Our target is an IclR family transcriptional regulator domain-containing protein from Actinomycetes.

Here is its sequence: PQTLVTDVGVRLPAHLTATGRAILAHLSRPHVRALFPGPAAFPMRTDRGPAGPAQLRQLLRAETERGWAVEDGYVTAGFATVADAVFDHGGHPIAAVGVTLRHHCPDDAIECGQTWPQLAGRVKVTAAALTAALHGRRGGS

And here is our starting nanobody, numbered sequentially along the chain: EVQLVESGGGLVQAGESLRLSCAASGSLSSAESVGWYRQPPGKQREGVAAINSAITKKYAESVKGRFAISKANAKNTVYLQMNSLRPEDTAVYYCKVQKGDNDYWGQGTQVTVSS

Modelled complex:
């Protein structure tokens, strides 16, 4: 069965969304494997995004290390989302904050997504404020 | 702090292939961008290929179809496979990594393509 993480007003596959992966990046590996046990758990919407467990694991490792998640055209071509998770008092990820923007990488340019880290900084401030309002703590802290 | 060391450059004839490697002193998994730039003789440095944080690969138009970038996170290494080389590909090739607020550059490796 497909794992869904609901973003505001929309149900979307968790492996393809930045908000979904912001949450998945803070779950245990066995938990993620239970949610995504094989190829049938990876429906795709575009030609971009993780299509299997190895690709998802690579993205989640990067997102955990970087502290924020991003997708570019995995859900809808021409749109990108940056996101970060919100945590409860036990350090569990229970929600995510995301910002979606229209995004196009010109074919002749190799720099793509240069604004995402700055935007992610603002998303992280909002996510941290929500965590604090819930008397939460970021995973493992 | 990420230190980058390029290797794999050299002298080749037109039509041949080379594979450049860029070994990083730290993890590339979380890098916002990893890529290759080149500086042809007497010209400004120009972008060649990059992989961003969404795993999007982009190439300069002049190298599309001939060059392929890849990243091996387990080895902290970025590769540039260069096929069907032309004399105009002659340049010093630099590895670049964007991580956090910083850009890191390698020292460069010379690629010379003779006709």
């Amino acid at each position: 069965p497909q794992t869904l993480v609901t973003d505001v007003g929309v149900r979307l596959p968790a492996h393809l969304t930045a908000t979904g992966r912001a949450i998945l990046a803070h779950l245990s590996r066995p938990h993620v494997r239970a949610l995504f046990p094989g190829p049938a758990a990876f429906p795709m919407r575009t030609d971009r995004g993780p299509a299997g467990p190895a690709q998802l694991r690579q993205l989640l490792r990067a997102e955990t290390e970087r502290g924020w998640a991003v997708e570019d055209g995995y859900v809808t071509a021409g749109f990108a989302t940056v996101a970060d998770a919100v945590f409860d008092h036990g350090g569990h990820p229970i929600a995510a904050v995301g910002v979606t923007l229209r995004h196009h990488c010109p074919d002749d340019a190799i720099e793509c997504g240069q604004t995402w880290p700055q935007l992610a900084g603002r998303v992280k401030v909002t996510a941290a404020a929500l965590t604090a309002a819930l008397h939460g703590r970021r995973g493992g802290s | 702090e990420v230190q980058l060391v390029e290797s794999g450059g050299g002298l080749v004839q037109a039509g041949e292939s080379l594979r450049l490697s860029c070994a990083a002193s730290g993890s590339l998994s979380s890098a916002e961008s990893v890529g290759w730039y080149r500086q042809p003789p007497g010209k400004q440095r120009e972008g060649v290929a990059a992989i961003n944080s969404a795993i999007t690969k982009k190439y300069a138009e002049s190298v599309k179809g001939r060059f392929a970038i890849s990243k091996a996170n387990a080895k902290n290494t970025v590769y540039l496979q260069m096929n069907s080389l032309r004399p105009e590909d002659t340049a010093v090739y630099y590895c670049k990594v964007q991580k956090g607020d910083n850009d890191y550059w390698g020292q460069g490796t010379q690629v010379t393509v003779s006709s």

Every structure and binding effect we discuss is predicted by computer, not measured at the bench.

## Mutant 1

We begin with Ser29Ile in CDR1 and Asp101Gly in CDR3. Ser29 grazes the target helix around Arg61; Asp101 has no steady partner. With both mutations, the binder is predicted to bind more avidly. Ile29 rests against target Arg61 and Ala62, while Gly101 stays free. Added nonpolar contact could explain the gain, though removing a charge might too. This becomes the template, the best design so far, on which we build.

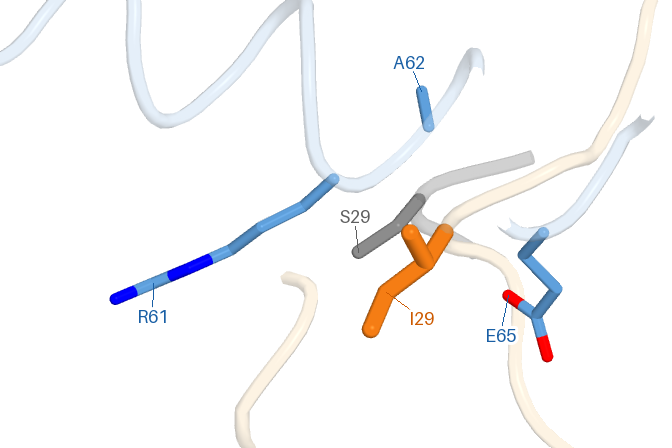
Ser29Ile sits beside target Arg61, Ala62 and Glu65, with the old side chain gray, the new orange and target residues blue. These views use one predicted model apiece and draw its polar contacts as dashes; the text goes by what most predictions agree on, which may be fewer bonds.

## Mutant 2

Next come Ala31Glu, Lys58Val and Lys96Tyr, one per CDR. Ala31 brushes target Arg66, Lys58 leans on target Ile110, and Lys96 forms a salt bridge with target Glu111. Mutant versus template: a large predicted advantage to the template. No reliable bound arrangement emerges, so contacts cannot tell us why.

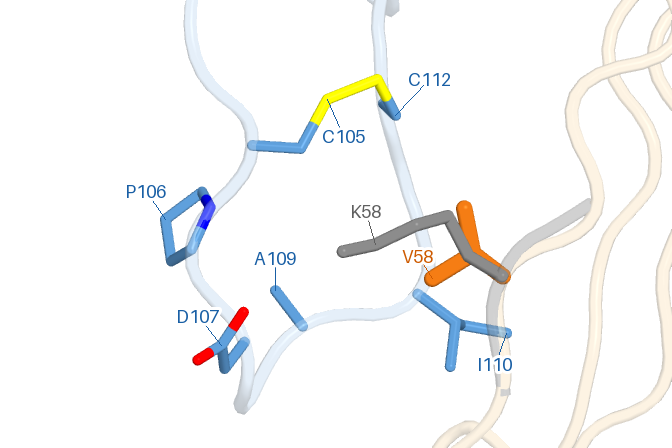
Lys58Val is laid onto the earlier pose, near target Cys105, Pro106 and Ile110.

## Mutant 3

Ala31Gln and Glu32Trp replace CDR1 residues that graze target Arg66 and contact target Pro117, respectively. Versus the template, this mutant is predicted to bind worse. Both new side chains pack against those partners, but binder Ile29 loses its helix contacts. Perhaps the added bulk displaces the loop.

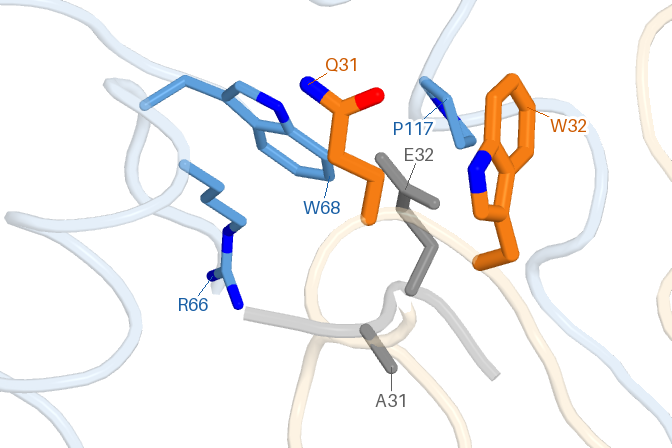
Glu32Trp and Ala31Gln appear with target Arg66, Trp68 and Pro117.

## Mutant 4

In CDR2, we try Ser53Ile and Tyr59Asn. Ser53 skims target Arg66, Trp68, Val70 and Trp116; Tyr59 skims target Asp107 and Ile110. In this mutant, modelled binding is weaker than in the template. Ile53 settles into its patch and Asn59 makes a backbone hydrogen bond with target Asp107. However, binder Asn52 loses target Cys112 and Trp116, which may outweigh those gains.

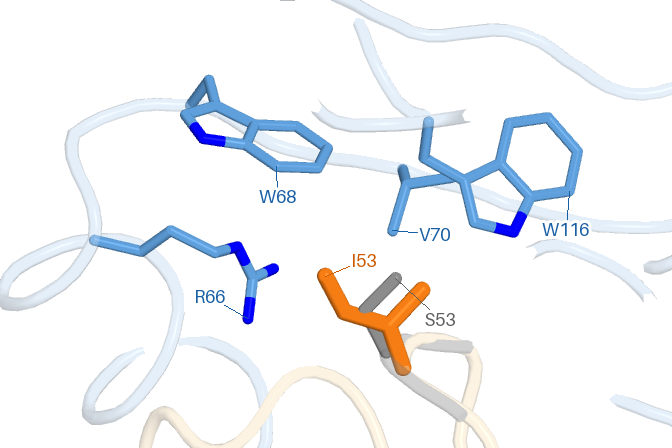
Ser53Ile faces target Arg66, Trp68, Val70 and Trp116.

## Mutant 5

Still in CDR2, take Ala50Thr and Thr56Gln. Ala50 contacts target Ile110, and Thr56 just reaches target Arg48 and Asp72. Against the template, the pair likely ties on predicted binding. Thr50 hydrogen-bonds to the target's Ile110 backbone, and Gln56 to its Asp72. Such bonds may merely repay the cost of displacing water. We keep the template after a tie.

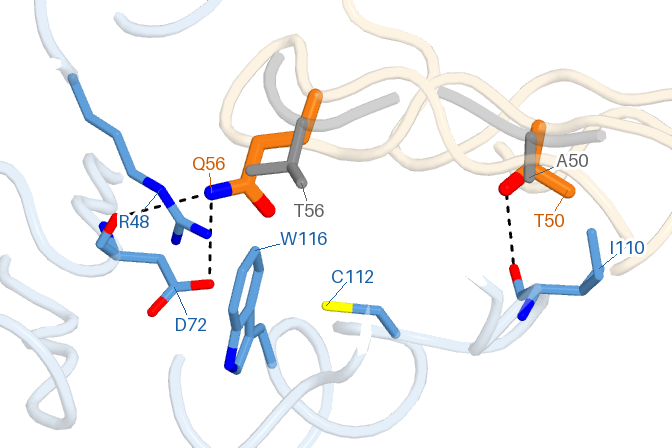
Thr56Gln and Ala50Thr appear with target Arg48, Asp72 and Ile110.

## Mutant 6

Now consider Glu32Ile and, in CDR2, Asn52Tyr. Glu32 touches target Pro117; Asn52 hydrogen-bonds to the target's Cys112 backbone and contacts its Trp116. With these mutations, the binder is expected to bind much as before. Ile32 reaches target Trp68 and Trp116, and Tyr52 hydrogen-bonds to target Arg48 and Asp72. Binder Ala54 loses its hold on target Tyr74 and Trp116, possibly cancelling the benefit.

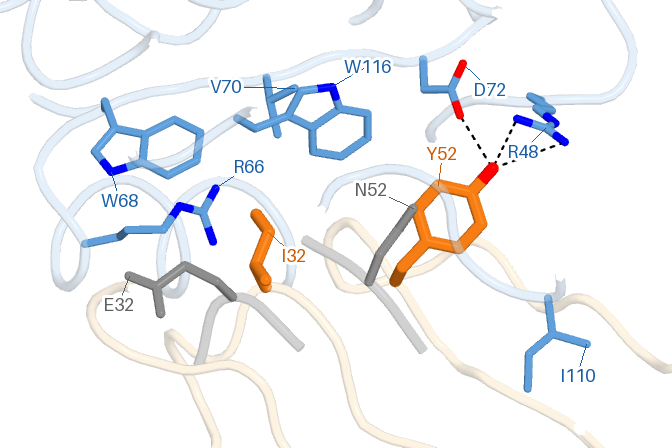
Asn52Tyr and Glu32Ile lie among target Arg48, Trp68, Asp72 and Trp116.

## Mutant 7

Ile29Gln and Lys96Thr change the residue lying on target Arg61 and Ala62 and the one paired with target Glu111. Mutant versus template: a predicted tie. Gln29 contacts target Arg61 and Glu65, while Thr96 has no steady partner. The salt bridge seems dispensable here, although new packing by binder Lys58 may compensate.

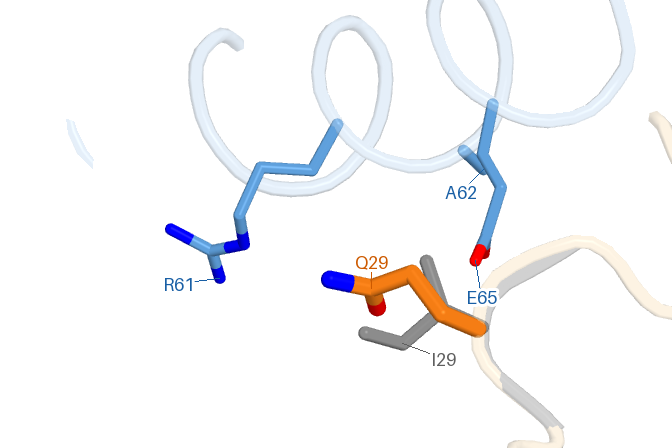
Ile29Gln sits beside target Arg61, Ala62 and Glu65.

## Mutant 8

Here we combine Ile29Asp, Ser30His and Lys58Ser. On the target, the isoleucine contacts Arg61 and Ala62, the serine Glu65 and Arg66, and the lysine Ile110. Versus the template, the mutant is predicted to bind far worse. Yet Asp29 forms a salt bridge with target Arg61, and the other two keep their partners, so contacts don't explain the drop. Both mutants replacing Lys58 fare very poorly, which is suggestive, but neither isolates it.

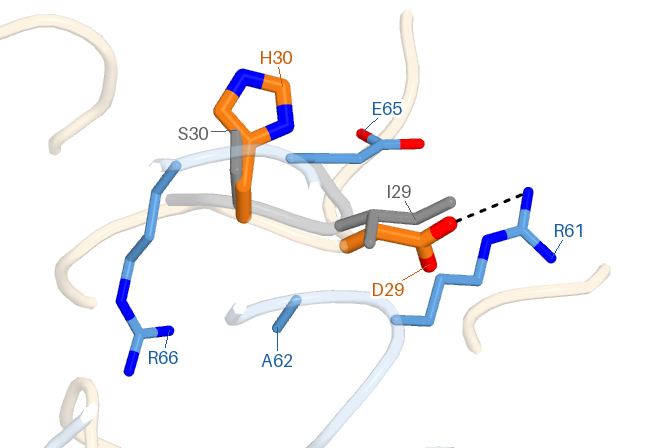
Ser30His and Ile29Asp face target Arg61, Glu65 and Arg66.

## Mutant 9

What about Ser30Asp with Tyr59Lys? Ser30's backbone hydrogen-bonds to target Glu65, and Tyr59 grazes target Asp107 and Ile110. In this mutant, computed binding is weaker than in the template. Asp30 still packs but loses the hydrogen bond, and Lys59 hardly engages. An acid beside target Glu65 may be repelled.

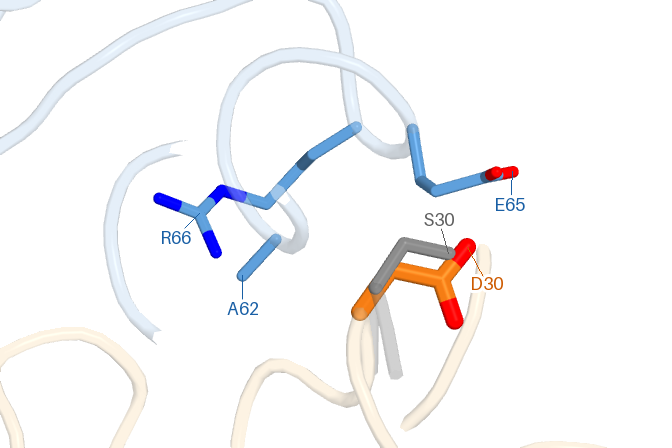
Ser30Asp appears with target Ala62, Glu65 and Arg66.

## Mutant 10

Ser30Lys and Asn52Met replace residues hydrogen-bonded to target Glu65 and Cys112, respectively. Against the template, this mutant likely ties on modelled binding. Both bonds disappear and the binder shifts, with Lys30 against target Glu65 and Met52 along target Glu111 to Gly113. New packing plausibly offsets the losses.

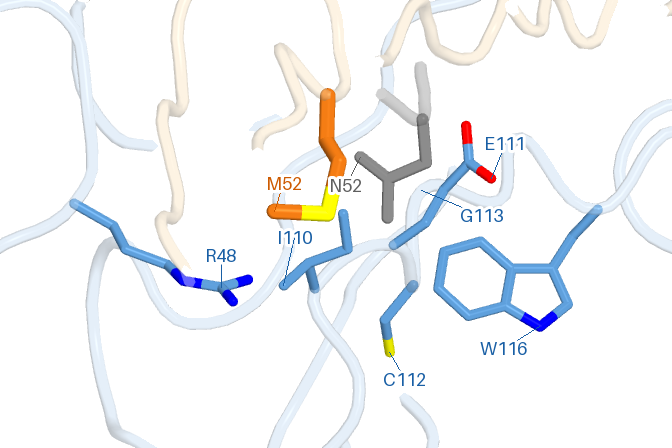
Asn52Met lies near target Glu111, Cys112 and Gly113.

## Mutant 11

Next are Ala54Gly and Lys57Ile in CDR2. Ala54 contacts target Trp116 and hydrogen-bonds through its backbone to target Tyr74; Lys57 has no lasting contact. With this pair, the binder is expected to bind more avidly. Gly54 only brushes target Gln58, and Ile57 stays free. But the binder repositions, and its Ser27 and Ile29 gain hydrogen bonds to target Glu65 and Gln58. Glycine's flexibility may permit this, though we cannot separate the mutations. Both enter the template.

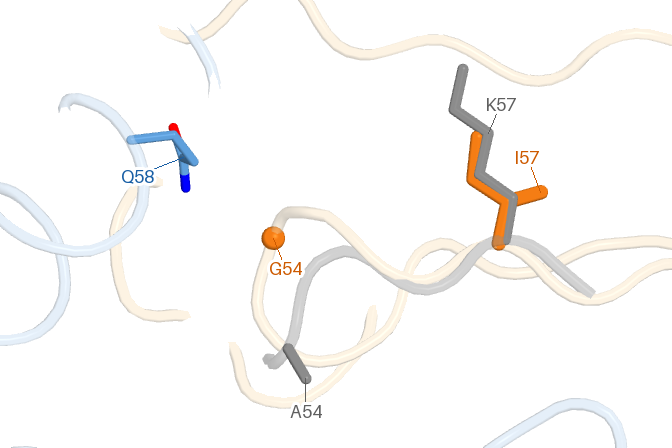
Ala54Gly and Lys57Ile appear with target Gln58, the old binder laid onto the new pose.

## Mutant 12

Now take Glu32Asp and Tyr59Glu. In this pose, Glu32 contacts target Gly113 and Thr115, while Tyr59 skims target Ile110. Mutant versus template: the predicted advantage goes to the template. Asp32 hydrogen-bonds to target Thr115 and Glu59 remains peripheral. Binder Ile29, Ile55 and Asn73 lose their interactions with target Gln58, a possible cause.

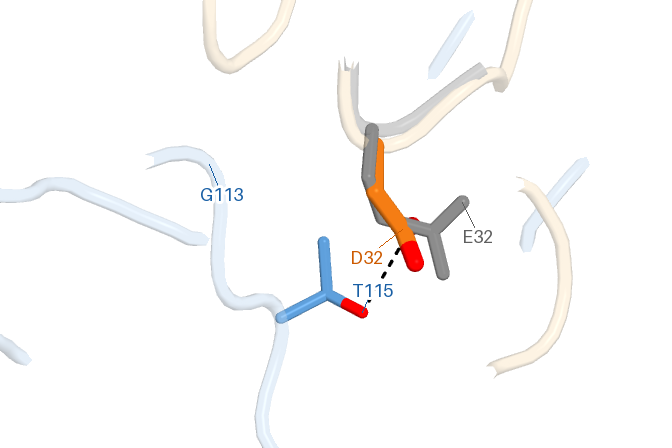
Glu32Asp sits beside target Gly113 and Thr115.

## Mutant 13

We turn to Ser27Arg in CDR1, with Asn52Tyr and Ser53Leu. Ser27 hydrogen-bonds to target Glu65, and Asn52 to the target backbone at Ile110 and Cys112; Ser53 makes only glancing contacts. Versus the template, this trio is predicted to bind better. Arg27 forms a salt bridge with target Glu65, Tyr52 hydrogen-bonds to target Asp72 and Trp116, and Leu53 covers target Val70. Charge pairing and nonpolar burial may both contribute. Since Asn52Tyr also appears in an earlier tie, its value may depend on context. All three join the template.

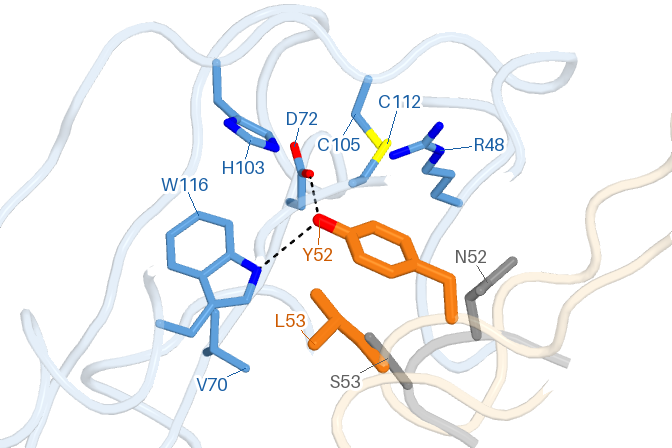
Asn52Tyr and Ser53Leu lie among target Val70, Asp72, Cys105, Cys112 and Trp116.

## Mutant 14

Back in CDR1, Ile29Pro and Ser30Gln replace neighbours that together contact target Arg61, Ala62, Glu65 and Arg66. In this mutant, expected binding is weaker than in the template. Pro29 scarcely reaches target Ala62, and Gln30 keeps only target Glu65. Proline's rigid backbone may spoil the fit against the helix.

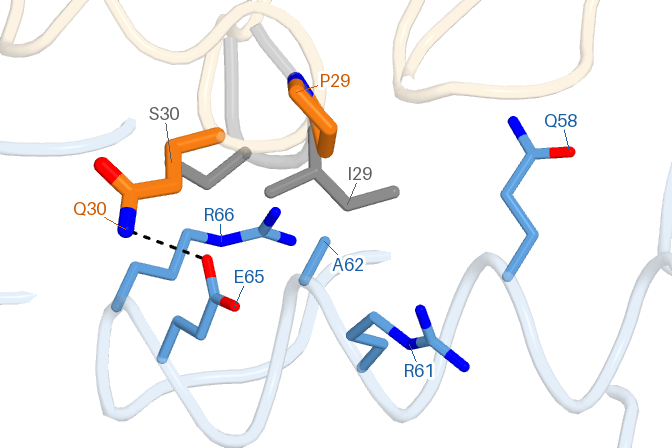
Ser30Gln and Ile29Pro face target Arg61, Ala62, Glu65 and Arg66.

## Mutant 15

Consider Tyr52Leu, Ile55Val and Gly101Leu. Tyr52 bonds to target Asp72 and Trp116; Ile55, in CDR2, nestles against target Gly49, Pro50, Gln55 and Leu59; Gly101 grazes target Pro117. Against the template, this mutant likely loses heavily on predicted binding. Leu52 cannot make tyrosine's hydrogen bonds, and Val55 contacts only target Gln58 and Leu59. Those changes probably outweigh Leu101's new packing against target Pro117 and Gln118.

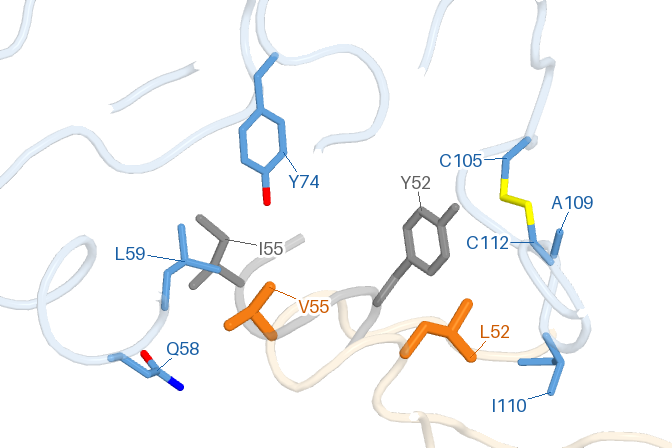
Tyr52Leu and Ile55Val appear with target Gln58, Leu59, Ile110 and Cys112.

## Mutant 16

Next come Ile29Leu, Gly54His and Ile55Tyr. Ile29 rests on target Arg61 and Ala62, Gly54's backbone bonds to target Gln58, and Ile55 occupies the patch around target Pro50. With these mutations, the binder is predicted to bind far less avidly. Leu29 keeps its helix contacts, His54 hydrogen-bonds to target Arg66, and Tyr55 bonds to target Gln55 and Gln58 but leaves Gly49, Pro50 and Leu59. Two rings may be too bulky for this stretch of CDR2.

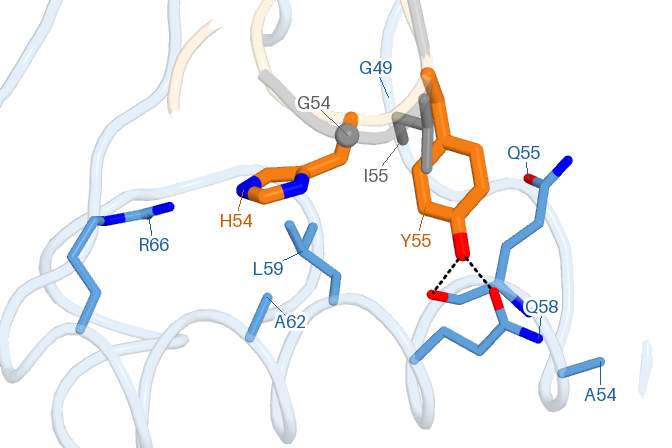
Ile55Tyr and Gly54His face target Gln55, Gln58, Leu59 and Arg66.

## Mutant 17

Ile29Thr comes with Gln98Pro and Gly100His in CDR3. Ile29 contacts target Arg61 and Ala62, Gln98 contacts target Gln114, and Gly100 brushes target Pro117. Mutant versus template: predicted advantage to the template. Thr29 touches target Arg61 and Glu65, but neither new CDR3 residue finds a steady partner. Losing the Gln114 contact, and binder Tyr52's bond to target Trp116, may account for this.

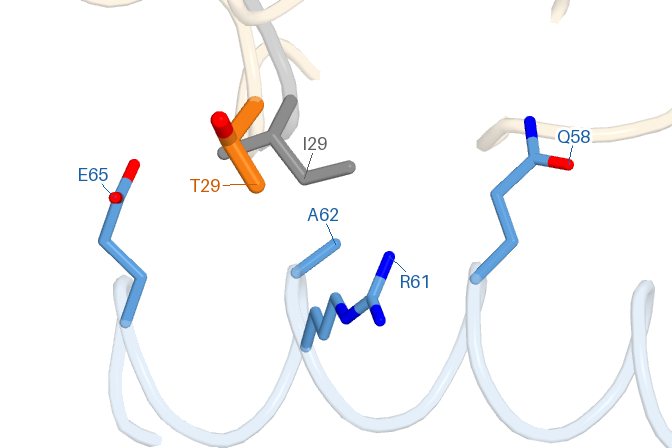
Ile29Thr sits beside target Arg61, Ala62 and Glu65.

## Mutant 18

Here Ile29Thr accompanies Glu32Ile and Gln98Leu. On the target, the isoleucine contacts Arg61 and Ala62, the glutamate Pro117, and the glutamine Gln114. Versus the template, this mutant is predicted to bind equally well. All those contacts survive, and Ile32 adds target Trp68, Gly113 and Trp116, with no evident net benefit. Threonine seems tolerable here, pointing toward CDR3 as the previous mutant's problem.

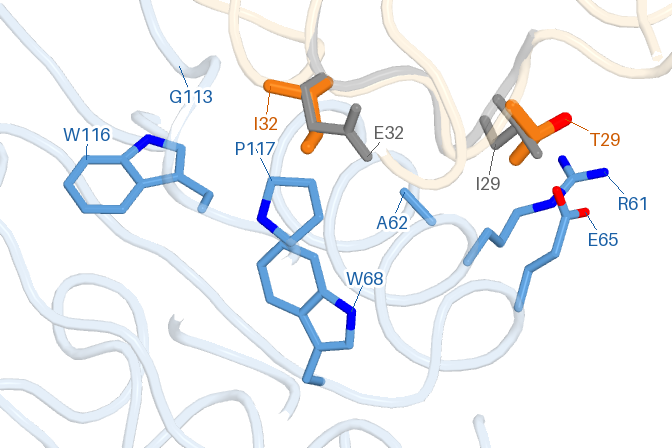
Glu32Ile and Ile29Thr appear with target Arg61, Ala62, Trp68, Trp116 and Pro117.

## What the predictions favor

Our best design is mutant 13, predicted to bind far better than the start, with a confidently modelled interface. It carries Ser27Arg, Ser29Ile, Asn52Tyr, Ser53Leu, Ala54Gly, Lys57Ile and Asp101Gly.

Here is its sequence: EVQLVESGGGLVQAGESLRLSCAASGRLISAESVGWYRQPPGKQREGVAAIYLGITIKYAESVKGRFAISKANAKNTVYLQMNSLRPEDTAVYYCKVQKGGNDYWGQGTQVTVSS

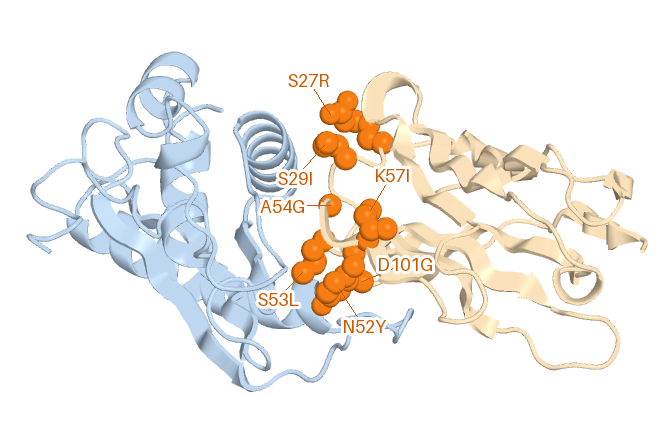
The whole complex shows the target pale blue, the binder pale orange and side chains changed from the start as orange spheres.

So what does this target want? Because mutations come in groups, each lesson is an inference. In CDR1, the predictions favor a close fit to the target helix: arginine at 27 pairing with Glu65, isoleucine at 29 against Arg61 and Ala62, and a small serine at 30.

In CDR2, they favor tyrosine at 52 bonding to target Asp72 and Trp116, leucine at 53 over target Val70, glycine at 54 beside target Gln58, and isoleucine at 55 against target Pro50 and Leu59. Binder Tyr37, Lys58, Lys96 and Gln98 hold the target loop from Pro106 to Gln114. Of these, Lys58 looks worth keeping, while Lys96 looks replaceable.

The predictions argue against proline at binder positions 29 and 98, aspartate at 29 and 30, and bulky rings at 32, 54 and 55. Every mutant replacing Tyr59 also falls behind, although that residue hardly meets the target. And whenever a mutation adds a contact, check what the rest of the interface gives up.